Scientist: The target is a Roadblock/LC7 domain-containing protein from an Ardenticatenales bacterium: MPTYRALPPSTSSTYKIQNLEKELRFLRQLCPTVIGSLLLSAEGLPVASDLPEPFEDEYMAARAAAMMALGERIVGELKRGELELLLINGVEGPITFVRVSDHVALAVLCQPETRIGVMLLDLAYAVSQLRLLLE

The starting binder is a nanobody, numbered sequentially along its chain: QVKLEESGGGLVQAGGSLRLSCAASGSTSSIYNMGWFRQAPGKEREFVADIRSSGSSTYYADSVKGRFTIYRDNYKNTVYLQMNSLKPEDTAVYYCNAFLSNSLKSYWGQGTQVTVSS

How does it sit?

Colleague: All structures here, and all judgments of whether binding rises, falls or holds, are computed rather than measured. The nanobody lies against a helical face. Its CDR1 and CDR2 reach target L30, L121 and D122, while CDR3 covers A124, Y125, S128 and Q129. The framework contributes too, with binder F47 against target F26 and binder W108 against Q129 and the target's N-terminus.

Scientist: What does Y32R/S101K do, in CDR1 and CDR3?

Colleague: It is predicted to weaken binding. Binder Y32 packs on target L121 and hydrogen-bonds to D122, while binder S101 only grazes L121. The variant has no reliable pose. Two positive charges may sit poorly beside that leucine, but the edits' effects cannot be separated.

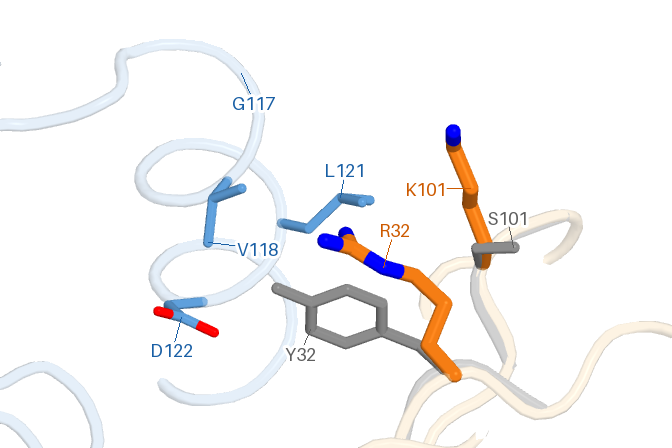
Y32R/S101K overlaid on the parent's pose, with old side chains gray, new ones orange, and target residues including L121 and D122 blue. Dashes in these pictures mark polar contacts in a single prediction; the text counts only contacts that most of the models share.

Scientist: And S106K, in CDR3?

Colleague: Predicted binding weakens. The serine hydrogen-bonds to target S128 and Q129. Lysine can donate hydrogen bonds too, but its longer, flexible chain may place the donor badly. The pose is too uncertain to tell.

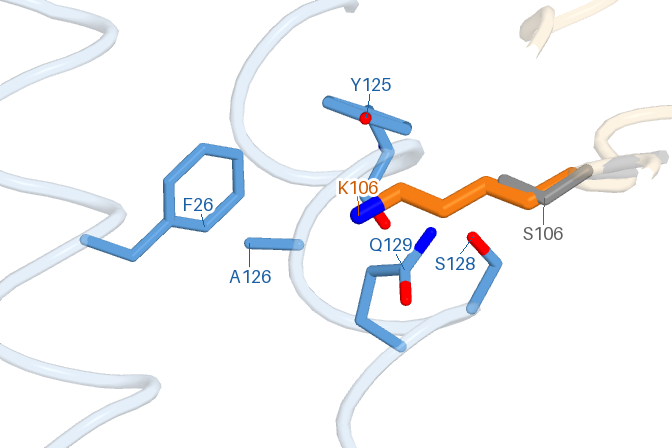
S106K overlaid on the parent's pose near target Y125, S128 and Q129.

Scientist: What about L104I, in the same loop?

Colleague: That is predicted to weaken binding. The leucine rests on target A124, and no dependable placement emerges with isoleucine. Both are hydrophobic, so branching closer to the backbone may be what spoils the fit.

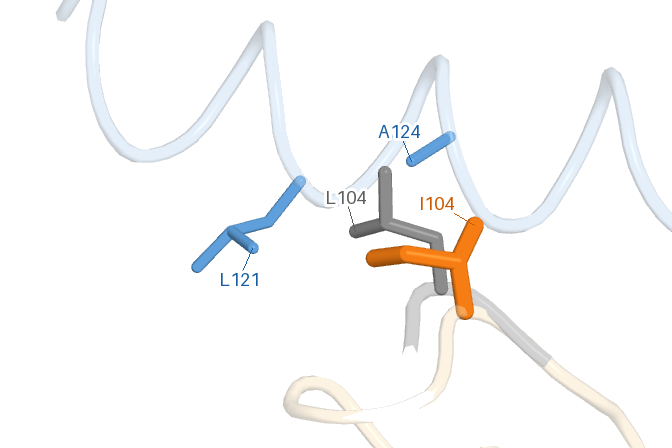
L104I beside target L121 and A124.

Scientist: How does R52H fare in CDR2?

Colleague: Weaker binding is predicted. The arginine forms a salt bridge with target D122, packs on L30 and hydrogen-bonds to the L30 backbone. The variant's pose is unresolved, but histidine, shorter and mostly uncharged, probably cannot serve both residues.

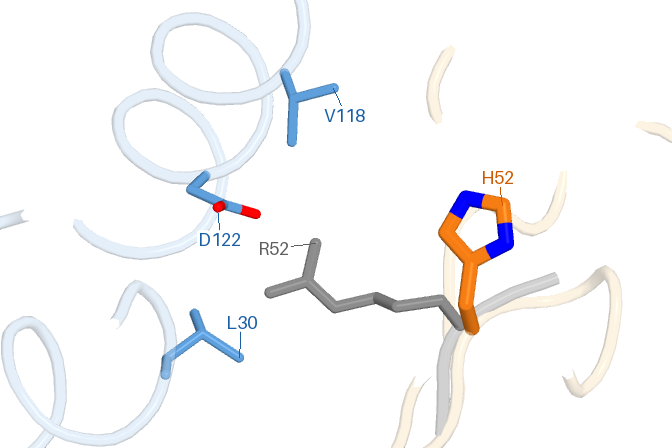
R52H overlaid on the parent's pose near target L30 and D122.

Scientist: What happens with F99Y, in CDR3?

Colleague: It is expected to weaken binding. The phenylalanine lies against target A124 and Y125, and with tyrosine the complex becomes uncertain. The added hydroxyl may lack room or a polar partner.

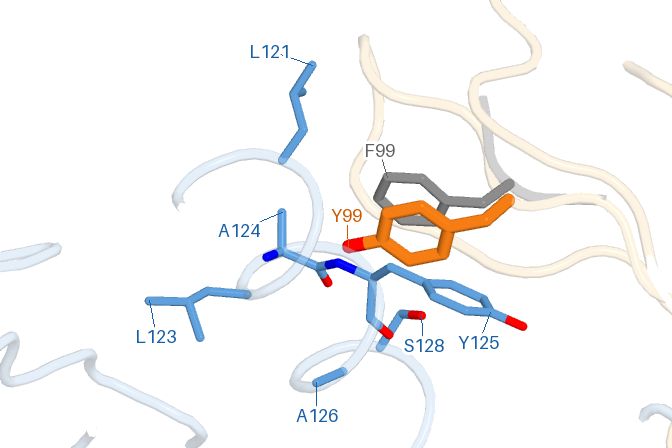
F99Y overlaid on the parent's pose near target A124, Y125 and S128.

Scientist: And D50S, in CDR2?

Colleague: Modelled binding weakens, and no clear pose remains. The aspartate only brushes target L30, so its contacts do not explain the loss.

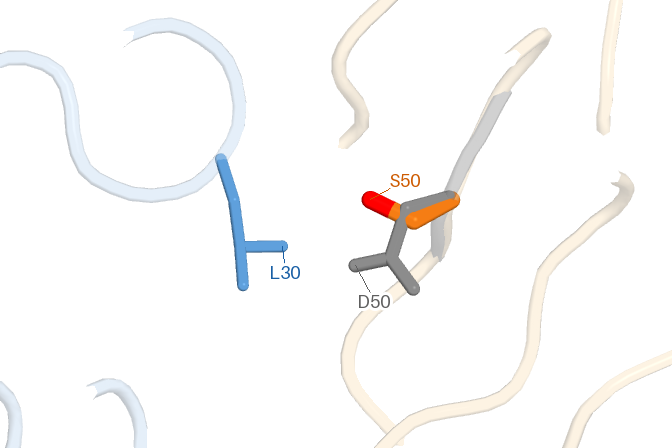
D50S overlaid on the parent's pose beside target L30.

Scientist: What does Y59L/S106R do, across CDR2 and CDR3?

Colleague: It is predicted to strengthen binding and becomes the parent. Binder Y59 has only glancing contact with target Q29 and L30, whereas leucine packs on F26 and L30. Arginine keeps the serine's hydrogen bonds to target S128 and Q129 and adds packing on L132. Its broad guanidinium group may bridge those polar partners better than lysine's amine.

The pose also shifts. Binder Y32 now packs on target Y125, and binder N33 and D50 hydrogen-bond to it. Framework E44 and R45 lose their contacts with target N19 and Q129, respectively. This comparison cannot credit either edit alone.

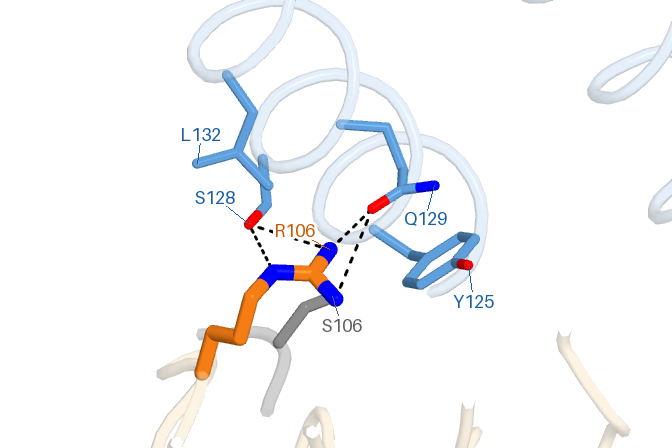
S106R with target Y125, S128, Q129 and L132.

Scientist: From that parent, what about R52G/F99V?

Colleague: Binding is predicted to weaken greatly, with no trustworthy pose. Glycine removes the side chain linking target L30 and D122. Valine replaces a ring that now covers target A124, Y125 and S128. Either loss could matter.

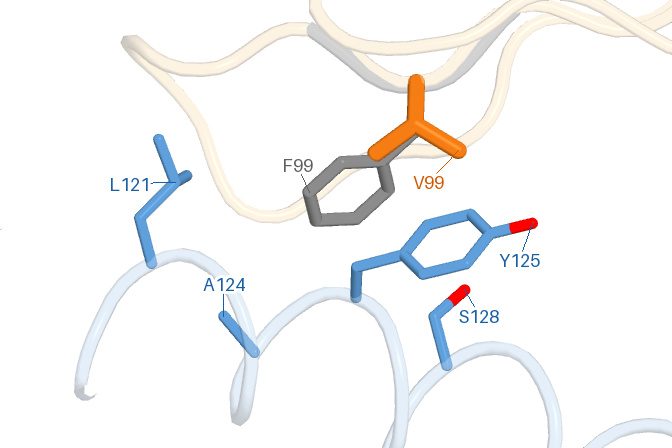
F99V overlaid on the parent's pose near target A124, Y125 and S128.

Scientist: And Y32L/R106V?

Colleague: The prediction is much weaker binding. Binder Y32 packs on target L121, D122 and Y125 and hydrogen-bonds to D122, while binder R106 engages S128, Q129 and L132. Neither new side chain can hydrogen-bond, which may contribute, though the variant cannot be placed reliably and neither edit is isolated.

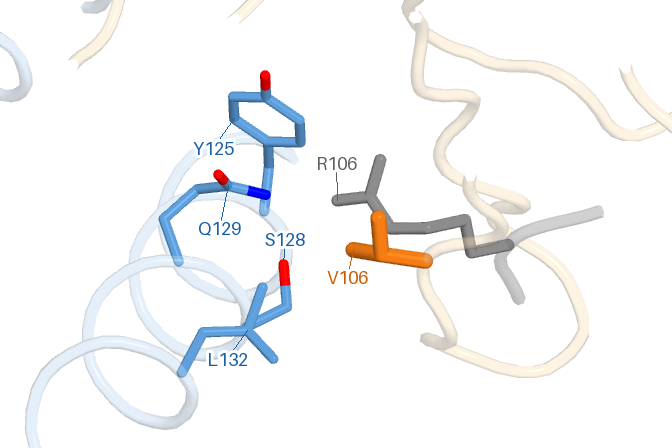
R106V near target S128, Q129 and L132.

Scientist: How about S57K, in CDR2?

Colleague: Predicted binding is essentially unchanged, so the parent stays. The serine makes no lasting target contact, and lysine just skims target Q29 and L30. A position on the rim presumably has room for the charge but little use for it.

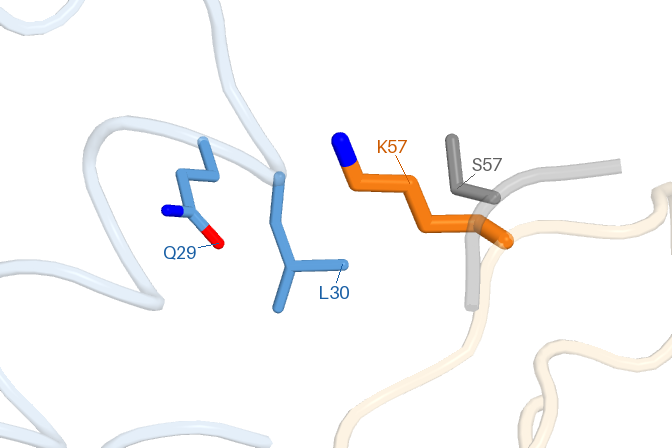
S57K near target Q29 and L30.

Scientist: What comes of L59G/F99V?

Colleague: It is predicted to weaken binding sharply and leaves the pose in doubt. Glycine gives up the leucine's packing on target F26 and L30, and valine has much less surface than phenylalanine to lay over A124, Y125 and S128. Both F99V variants carry another edit, so valine's own cost is unknown.

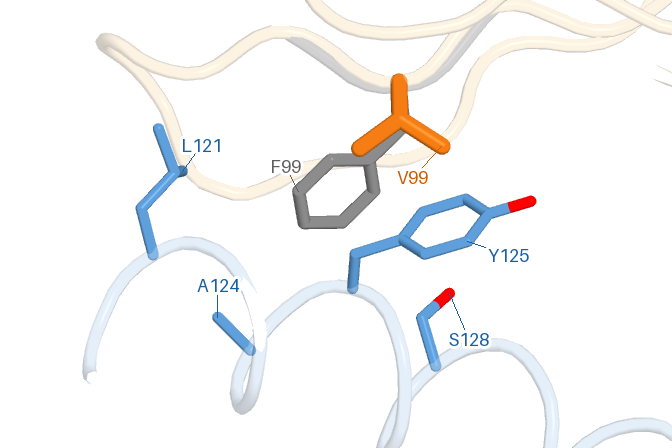
F99V overlaid on the parent's pose beside target L121, A124, Y125 and S128.

Scientist: And F99Y on the current parent?

Colleague: Computed binding weakens greatly. Tyrosine packs on target A124, Y125 and S128, just as phenylalanine does. However, binder S101 loses its packing on target L121, and binder L104 its packing on A124. The hydroxyl may unsettle the surrounding loop, which would also fit the earlier F99Y result.

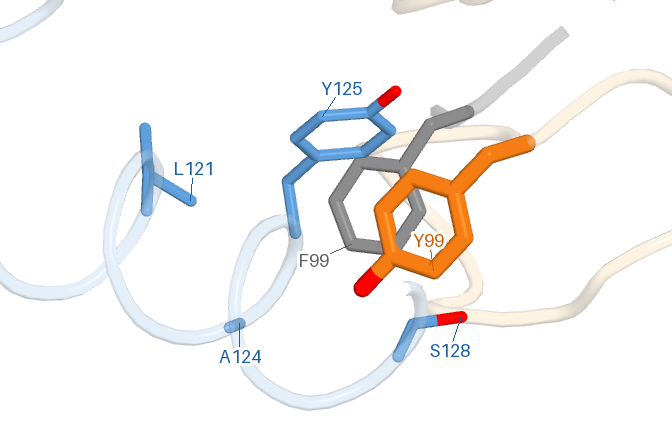
F99Y against target L121, A124, Y125 and S128.

Scientist: What does N33I do, in CDR1?

Colleague: It is predicted to strengthen binding greatly and is carried forward. The asparagine both packs on target Y125 and hydrogen-bonds to it, while isoleucine only packs. Binder D50 gains packing on Y125 and binder L59 on Q29, although binder Y32 stops packing on D122 and Y125. A hydrophobic neighbor seems to suit the target's ring better than an amide, which must shed water to be buried.

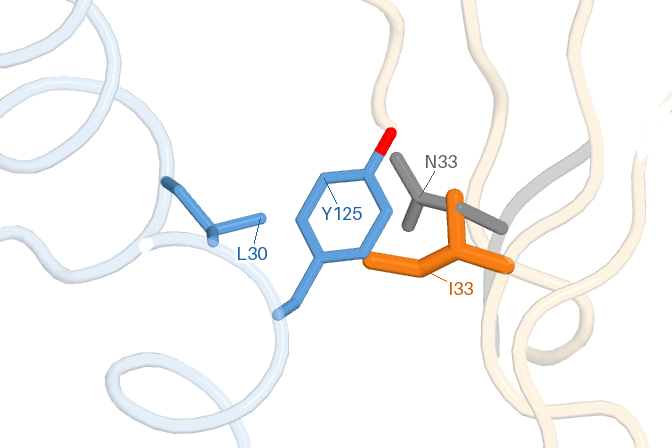
N33I beside target L30 and Y125.

Scientist: What about L59Y, restoring the starting residue?

Colleague: That is predicted to weaken binding, so leucine stays. Both side chains pack on target F26 and Q29, but with tyrosine, binder D50 no longer packs on Y125. The larger ring may disturb the fit nearby. Since binder R106 is retained, this shows that leucine contributes in its own right in this parent.

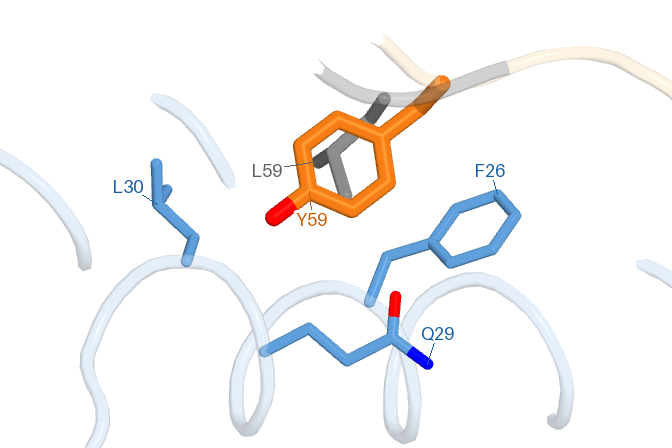
L59Y with target F26, Q29 and L30.

Scientist: And S101E, in CDR3?

Colleague: Binding is expected to stay about the same, and the edit is not kept. Serine and glutamate both pack on target L121. The glutamate's carbon chain may supply that contact while its charge stays in water.

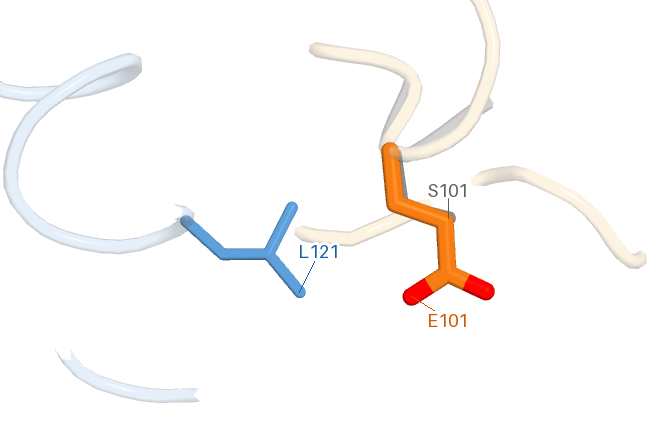
S101E beside target L121.

Scientist: How does R52K fare?

Colleague: Stronger binding is predicted, making this the parent. Lysine keeps the salt bridge with target D122 and the hydrogen bond to the L30 backbone. It also packs on L30, which arginine no longer does at this stage. It has the reach and charge that histidine and glycine lack, and its slimmer tip may fit more easily than arginine's.

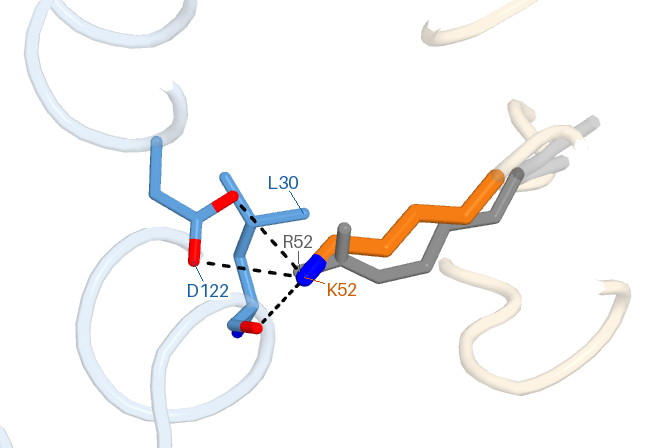
R52K with target L30 and D122.

Scientist: And L59Y with that lysine in place?

Colleague: It is predicted to weaken binding greatly. Leucine packs on target F26 and Q29. Tyrosine leaves F26, packs on Q29 and L30, and hydrogen-bonds to both their backbones. Those bonds apparently do not make up for a poorer fit. Losing F26 cannot be the whole explanation, since the earlier reversion keeps that contact and is also predicted to bind more weakly.

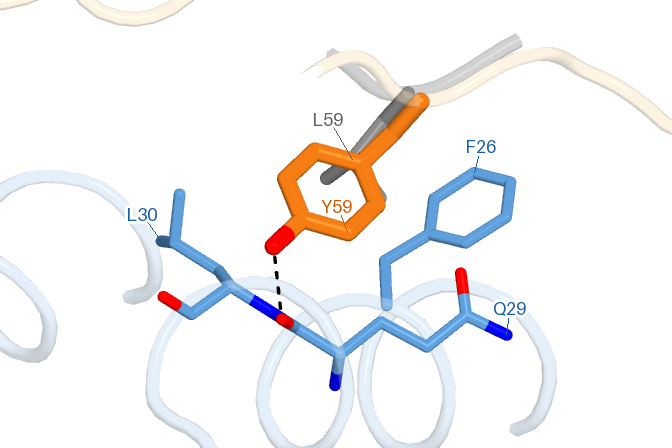
L59Y near target F26, Q29 and L30.

Scientist: Which design is best overall?

Colleague: N33I/R52K/Y59L/S106R, which has a confidently modelled interface and is predicted to bind much more strongly than the start: QVKLEESGGGLVQAGGSLRLSCAASGSTSSIYIMGWFRQAPGKEREFVADIKSSGSSTLYADSVKGRFTIYRDNYKNTVYLQMNSLKPEDTAVYYCNAFLSNSLKRYWGQGTQVTVSS

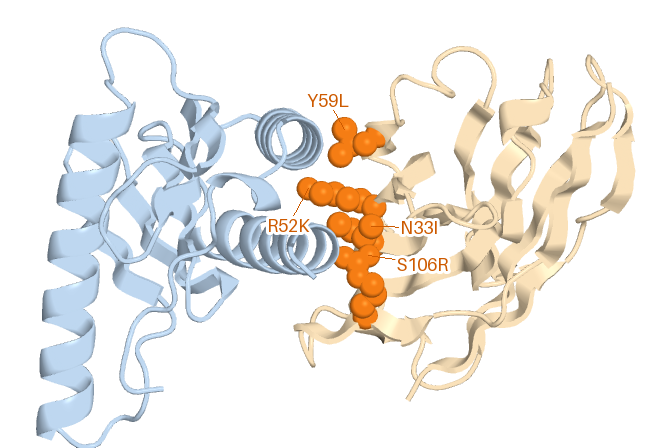
The final complex, with the target pale blue, the binder pale orange and side chains that differ from the start as orange spheres.

Scientist: So what does this target want from a binder?

Colleague: The predictions favor close hydrophobic packing on its helices, held by a few polar links. Around target Y125, they favor binder I33 and F99, with D50 supplying a hydrogen bond. Target A124 takes binder L104, and target F26 takes binder L59 and framework F47.

For polar links, they favor binder K52 between target D122 and the L30 backbone, and binder Y32 bonding to D122 while resting on L121. Binder R106 reaches target S128 and Q129, and joins framework F37 and W108 against L132, though its benefit is never isolated. Binder positions 57 and 101 tolerate lysine and glutamate, respectively, without gain.

The predictions argue against tyrosine at binder positions 59 and 99, histidine at 52, serine at 50, isoleucine at 104 and lysine at 106, as well as the paired edits that strip back contacting side chains. On this surface, they favor a side chain that fits its neighbors over one that simply adds hydrogen bonds.